Editing a nanobody against a copper-binding protein

Target, a copper-binding protein from Alcaligenaceae: MKHSGVKKWAARGAALILATAAAVAAAAPSKPVEGEVRRIDVAAGTITLKHGPIPELELPAITLVYQVRDAGLVADVKPGDKVRFSADRIDGQYTLISITR

Starting nanobody, numbered sequentially along its chain: EVQLQASGGGLVQPGGSLRLSCAASGIIFSRYYMSWYRQAPGKQREVVATISTSGDTKYQDSVEGRFTISRDMAKNTVYLQMNSLKPEDTAVYFCNALNAVNPSESYWGQGTQVTVSS

Structure prediction before any mutation:
């Protein structure tokens, strides 16, 4: 019977739950680094930061565009601000994790 | 498709010189920061020299004054002139292209071995 319809959903569901939880926990931000805010583009959800090398992310000294996935992080910063920030590569994209003046 | 091909490594004595080349295809140089990195055995890969989209250069402190990054836009090639080489410069050297406008695009070449040994 049914095992074309035997409901083994429980075993399958459990494996999926474990796999998804592990994938989400993999993100690890860099240590805070000093930088200067060059531009904030709210419509694009990005911030442009000038900074020195970040070895953990294999980044050179550069002015680089970071994704901002939490708009609240940049609510109180503006172009010209000297900041300390951390970032990570999430889904292949350089992403702002934290920022303070 | 972006391809970076690094060459010019070899064995030299302390105080010697080498010139590395990185031929690039599939990119528009004006959109990319070009960098040389190096990785010694058991160590993290570290940036050595960078040339920005506008041609401005930056160097790791330990190589400044000895290494020079340059590019030839007509040949789509980036160079690293390495002078006054020291045993501590021994590493595999990699070139990298990083999109200055879209940070999700970073490309690596195959490494070329530099060995400085008496």
């Amino acid at each position: 019977m049914k095992h074309s319809g035997v409901k083994k959903w429980a075993a399958r569901g459990a494996a999926l739950i474990l796999a998804t939880a592990a994938a989400v926990a993999a993100a690890a931000p860099s240590k805070p680094v000093e930088g200067e805010v060059r531009r904030i583009d709210v419509a694009a959800g990005t911030i442009t930061l000038k900074h020195g090398p970040i070895p953990e992310l294999e980044l050179p000294a550069i002015t680089l565009v970071y994704q901002v996935r939490d708009a609240g992080l940049v609510a109180d910063v503006k172009p010209g601000d000297k900041v300390r920030f951390s970032a990570d590569r999430i889904d292949g994209q350089y992403t702002l994790i934290s920022i303070t003046r | 498709e972006v391809q970076l091909q690094a060459s010019g490594g070899g064995l030299v004595q302390p105080g010697g010189s080498l010139r590395l080349s990185c031929a690039a295809s599939g990119i528009i140089f004006s959109r990319y920061y070009m960098s040389w990195y190096r990785q010694a055995p058991g160590k993290q890969r570290e940036v050595v020299a960078t040339i920005s989209t506008s041609g401005d250069t930056k160097y790791q402190d330990s190589v400044e004054g000895r290494f020079t990054i340059s590019r030839d836009m007509a040949k789509n090639t980036v160079y690293l002139q390495m002078n006054s080489l020291k045993p501590e410069d021994t590493a595999v050297y990699f070139c990298n292209a990083l999109n200055a406008v879209n940070p999700s695009e970073s490309y690596w070449g195959q490494g070329t071995q530099v060995t400085v040994s008496s």

All structures and changes in binding described here are computed predictions, not measurements.

Problem 1. The binder's Y33, in CDR1, rests against target I62. In CDR3, L98 lies on target I62 and L64, and V101 grazes target V65. What does Y33→L + L98→Y + V101→Y do?

Solution. The variant ranks far lower, with no reliable placement on the target. Disturbed packing around target I62 is plausible, but no single edit can be blamed.

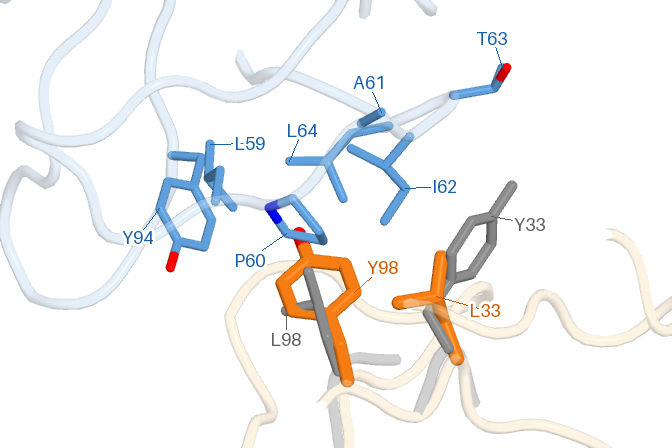
L98→Y and Y33→L overlaid on the earlier pose near target I62 and L64, with old side chains gray, new ones orange and target residues blue. Throughout, dashed lines are the polar contacts of just the one model drawn; the description keeps to bonds found in a majority of the models.

Problem 2. Binder Y33 and L98 share target I62, while P103 in CDR3 sits against target V65. How does Y33→K + L98→I + P103→Y fare?

Solution. A much weaker binder is expected, and its position is uncertain. Lysine's charge may suit the nonpolar I62 poorly, though the other edits could matter as much.

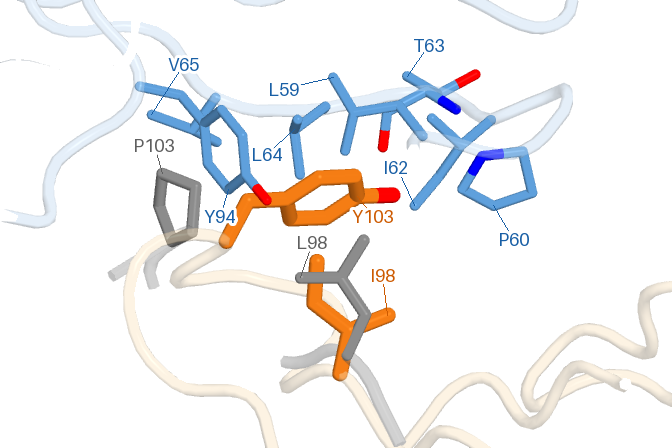
P103→Y and L98→I on the earlier pose, near target I62, L64 and V65.

Problem 3. A100, in the binder's CDR3, only brushes target T63 and V65. What follows from A100→F?

Solution. It ranks far lower and yields no dependable complex. There may be too little room beside this target strand for a phenyl ring.

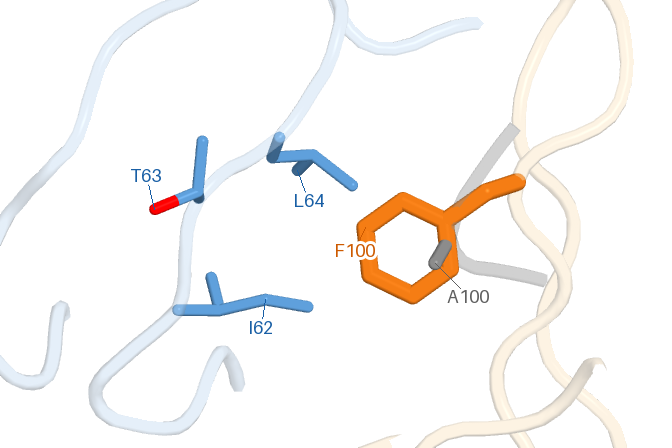
A100→F on the earlier pose, beside target I62, T63 and L64.

Problem 4. Binder T50, in CDR2, leans on target P60. In CDR3, N99 skims target L64, and S104 skims target G92 and Q93. What about T50→W + N99→M + S104→Y?

Solution. Predicted binding is much weaker, with no settled pose. Each edit adds bulk, so crowding is possible, but its source cannot be located.

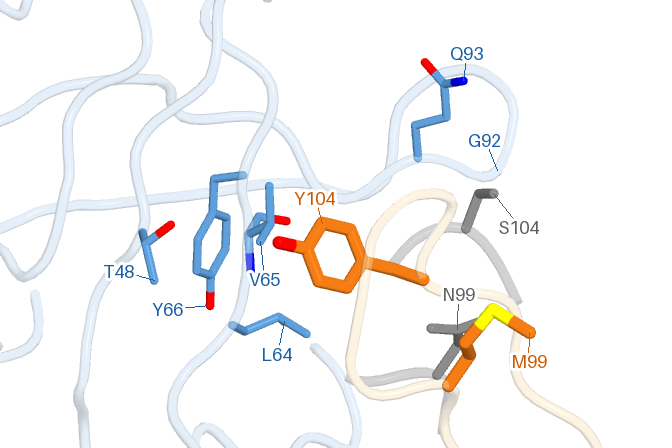
S104→Y and N99→M on the earlier pose, near target L64, G92 and Q93.

Problem 5. Binder L98 nestles against target I62 and L64. How does L98→E compare?

Solution. The ranking falls steeply, and the binding geometry is unresolved. A carboxylate is probably costly to bury against these hydrocarbon side chains.

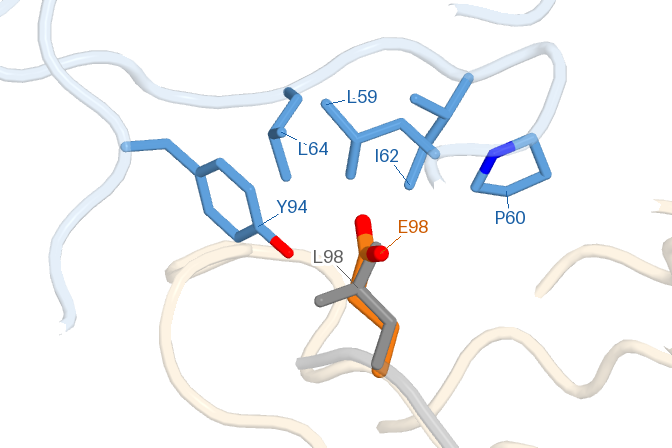
L98→E on the earlier pose, near target I62 and L64.

Problem 6. Binder P103 meets target V65. What happens with P103→F?

Solution. This is expected to be a far weaker binder, and it cannot be placed reliably. Proline's constrained backbone may shape the loop, or the larger ring may not fit.

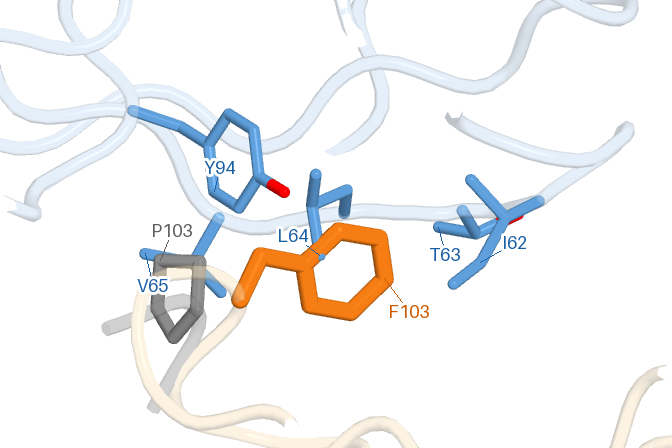
P103→F on the earlier pose, near target L64, V65 and Y94.

Problem 7. The ring of binder Y33 covers target I62. Where does Y33→N rank?

Solution. Far lower, without a trustworthy pose. Small, polar asparagine probably cannot replace the broad packing surface of tyrosine.

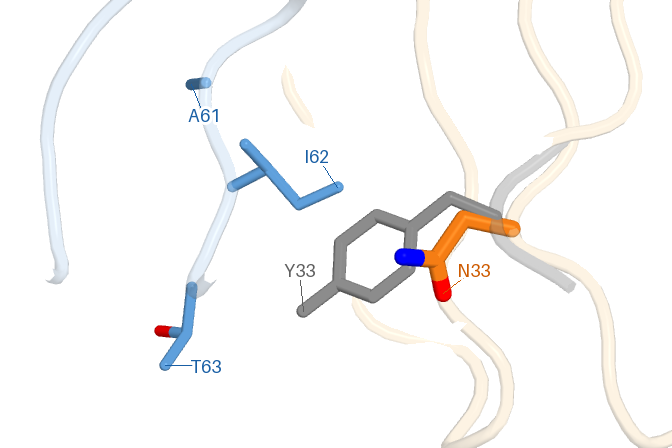
Y33→N on the earlier pose, beside target A61, I62 and T63.

Problem 8. S35, in the binder's CDR1, just reaches target P60. What is the effect of S35→D?

Solution. Much weaker binding is predicted, and no clear arrangement emerges. The target's proline offers nothing to balance a charge, which may explain the loss.

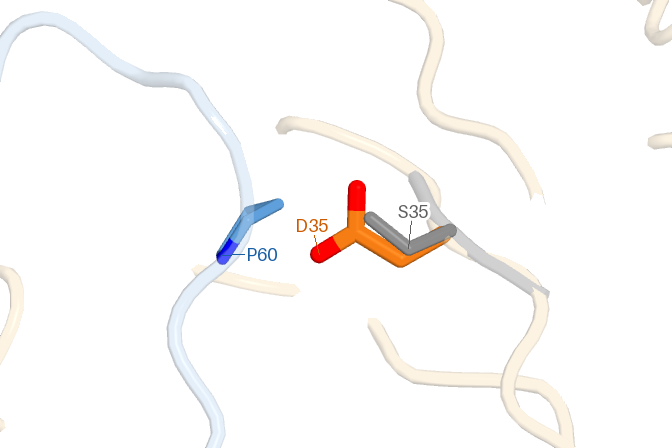
S35→D on the earlier pose, beside target P60.

Problem 9. At that same light contact with target P60, what does the binder edit S35→Y do?

Solution. It too ranks far lower, its placement in doubt. With both aspartate and tyrosine disfavored, the position seems to need something small and neutral.

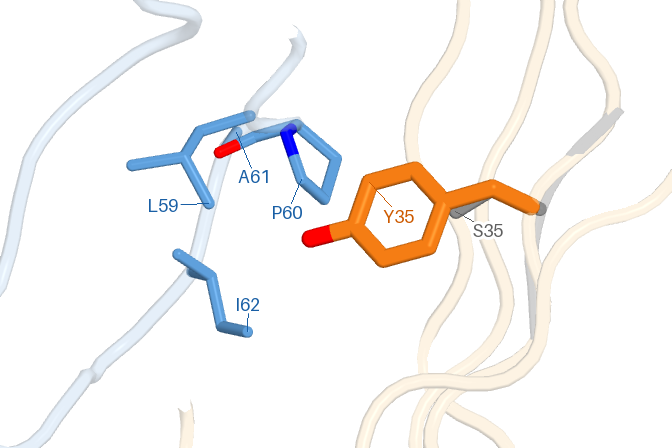
S35→Y on the earlier pose, near target L59, P60 and I62.

Problem 10. Binder D56, in CDR2, has no lasting contact, P103 rests on target V65, and S104 grazes target G92 and Q93. How does D56→T + P103→L + S104→D fare?

Solution. The variant is expected to bind far more weakly and lacks a convincing pose. Losing the proline may contribute, as in round 6, but is not isolated here.

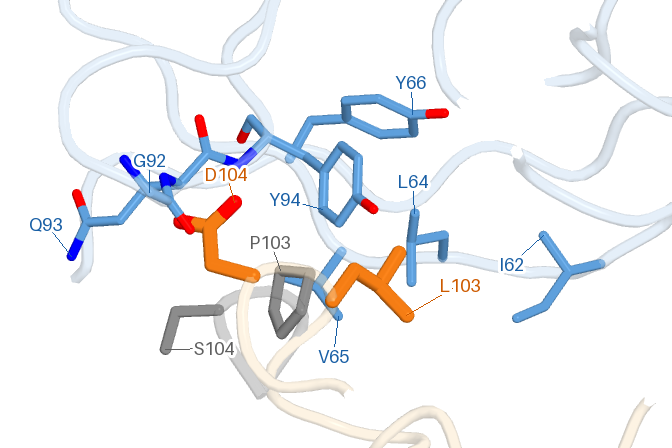
S104→D and P103→L on the earlier pose, near target V65, G92 and Q93.

Problem 11. Binder N99 makes only glancing contact with target L64. What comes of N99→I?

Solution. The ranking is about level, so the starting sequence remains the working design. The pose shifts: I99 finds no steady partner, while binder N102 gains a hydrogen bond to target Q67. Side chain 99 appears to contribute little.

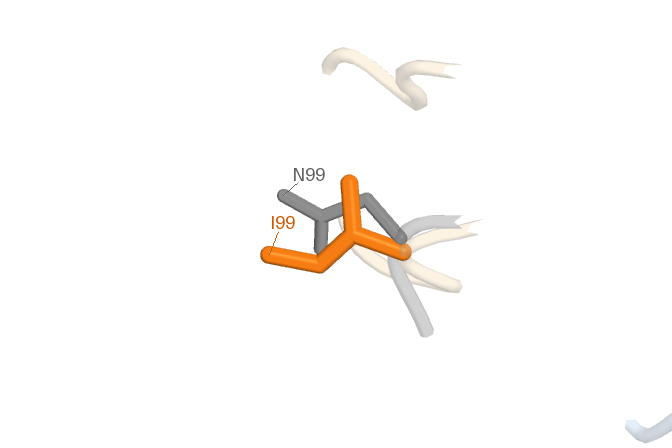
N99→I, with the old binder laid onto the new pose and no target residue near enough to draw.

Problem 12. Binder S104 lightly touches target G92 and Q93. What does S104→H change?

Solution. It ranks far higher and becomes the working design. H104 hydrogen-bonds to the backbone of target V65 and Y94 and lies against Q93 and Y94. Elsewhere, binder Y33 gains a hydrogen bond to the backbone of target T63, while binder A100 packs against target L64 and forms a backbone-to-backbone hydrogen bond with V65. Histidine can both donate and accept hydrogen bonds, and it may bridge these target strands and help seat CDR3.

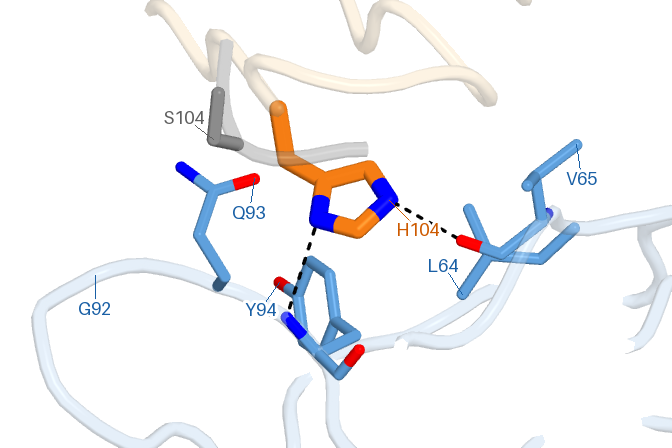
S104→H among target V65, G92, Q93 and Y94.

Problem 13. Binder A100 now fits against target I62 and L64 and bonds to the backbone of V65. What about A100→S?

Solution. A weaker binder is expected, so the edit is set aside. Serine keeps the same contacts, which leaves the drop unexplained. Its hydroxyl may carry a cost in nonpolar surroundings.

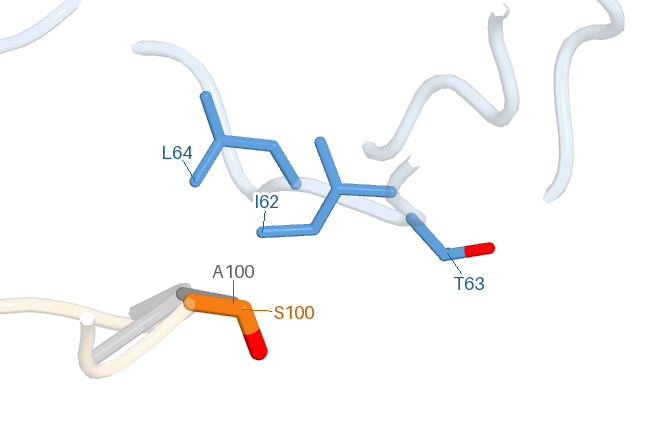
A100→S beside target I62, T63 and L64.

Problem 14. In the working design, L98 touches target I62, A100 holds target I62, L64 and V65, and V101 rests on target V65. Where does L98→F + A100→D + V101→I rank?

Solution. Lower, and the working design stands. F98 reaches target L59, I62 and Y94, but D100 loses the backbone bond and most of its packing, and I101 has no stable contact. Binder Y33 and Q44 lose their hydrogen bonds to target T63 and P55, and binder Y37 stops packing against target E58. The new charge or bulk may unseat the wider interface.

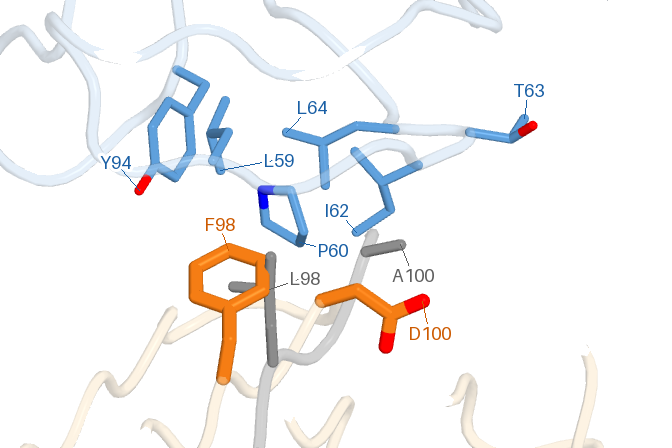
L98→F and A100→D near target L59, I62, L64 and Y94.

Problem 15. Binder Y33 and L98 both contact target I62, Y33 also bonds to target T63, and N99 brushes target L64. What follows from Y33→T + L98→I + N99→R?

Solution. Far weaker binding is predicted, with no credible pose, and the edits are dropped. Removing the tyrosine ring is a likely contributor, given round 7, though the others remain suspects.

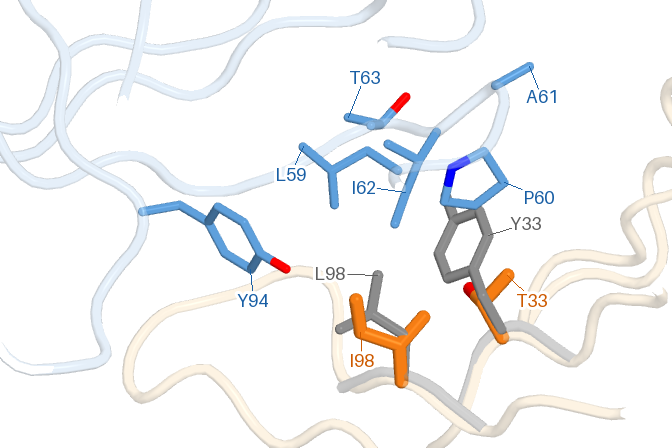
L98→I and Y33→T on the earlier pose, near target I62 and T63.

Problem 16. Binder A100 sits on target I62 and L64 and bonds to V65, while E105 and S106 in CDR3 have no steady partners. How does A100→S + E105→Q + S106→N fare?

Solution. It ranks far higher, and all three edits join the working design. S100 keeps alanine's contacts, Q105 still has no partner, and N106 hydrogen-bonds to target Y94. Binder P103 gains packing against target L64 and Y94. In exchange, binder V101 loses its packing against target V65, and H104 gives up its bond to V65 and its packing against Q93. Since A100→S alone ranks lower, the gain probably comes from the new hydrogen bond, the removed negative charge or the edits acting together.

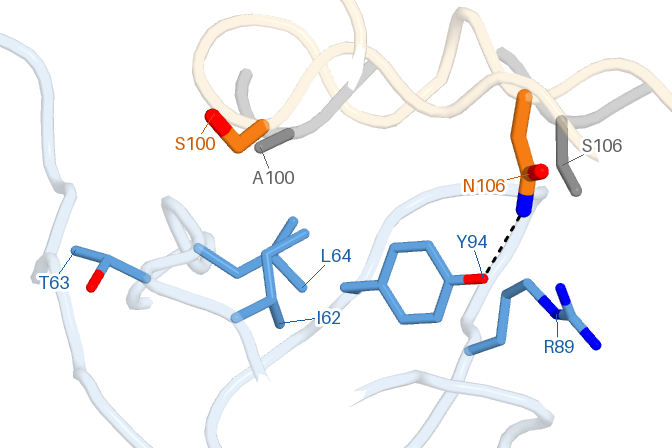
A100→S and S106→N near target I62, L64, R89 and Y94.

The best design overall carries A100→S + S104→H + E105→Q + S106→N and is expected to be a far stronger binder than the start: EVQLQASGGGLVQPGGSLRLSCAASGIIFSRYYMSWYRQAPGKQREVVATISTSGDTKYQDSVEGRFTISRDMAKNTVYLQMNSLKPEDTAVYFCNALNSVNPHQNYWGQGTQVTVSS

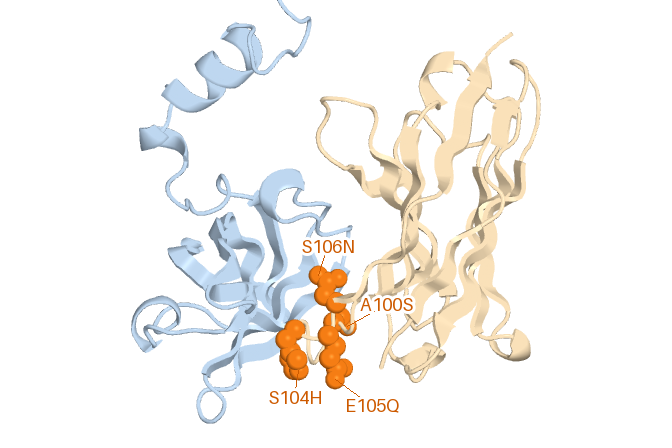
The final complex, with the target pale blue, the binder pale orange and side chains that differ from the start as orange spheres.

For this target, the predictions favor nonpolar cover for I62 and L64, supplied by the binder's aromatic Y33 and aliphatic L98. They favor a small residue at binder position 100, with its backbone bonded to target V65, and proline at 103 against target L64 and Y94. Histidine at 104 gives the one large gain traced to a single edit, although its contacts fade in the final model. Asparagine at 106, bonded to target Y94, is favored together with S100 and Q105.

The binder's framework, never edited here, carries much of the remaining modelled interface. Y37, R45 and W108 surround target E58, with R45 forming a salt bridge. Q44 bonds to the backbone of target P55, and V47 lies against target P53 and P60. In CDR2, T50 and K58 rest on target P60 and A61.

The predictions argue against removing the binder's ring at 33 or proline at 103, placing a negative charge at 35 or 98, and putting a large aromatic side chain at 35 or 100.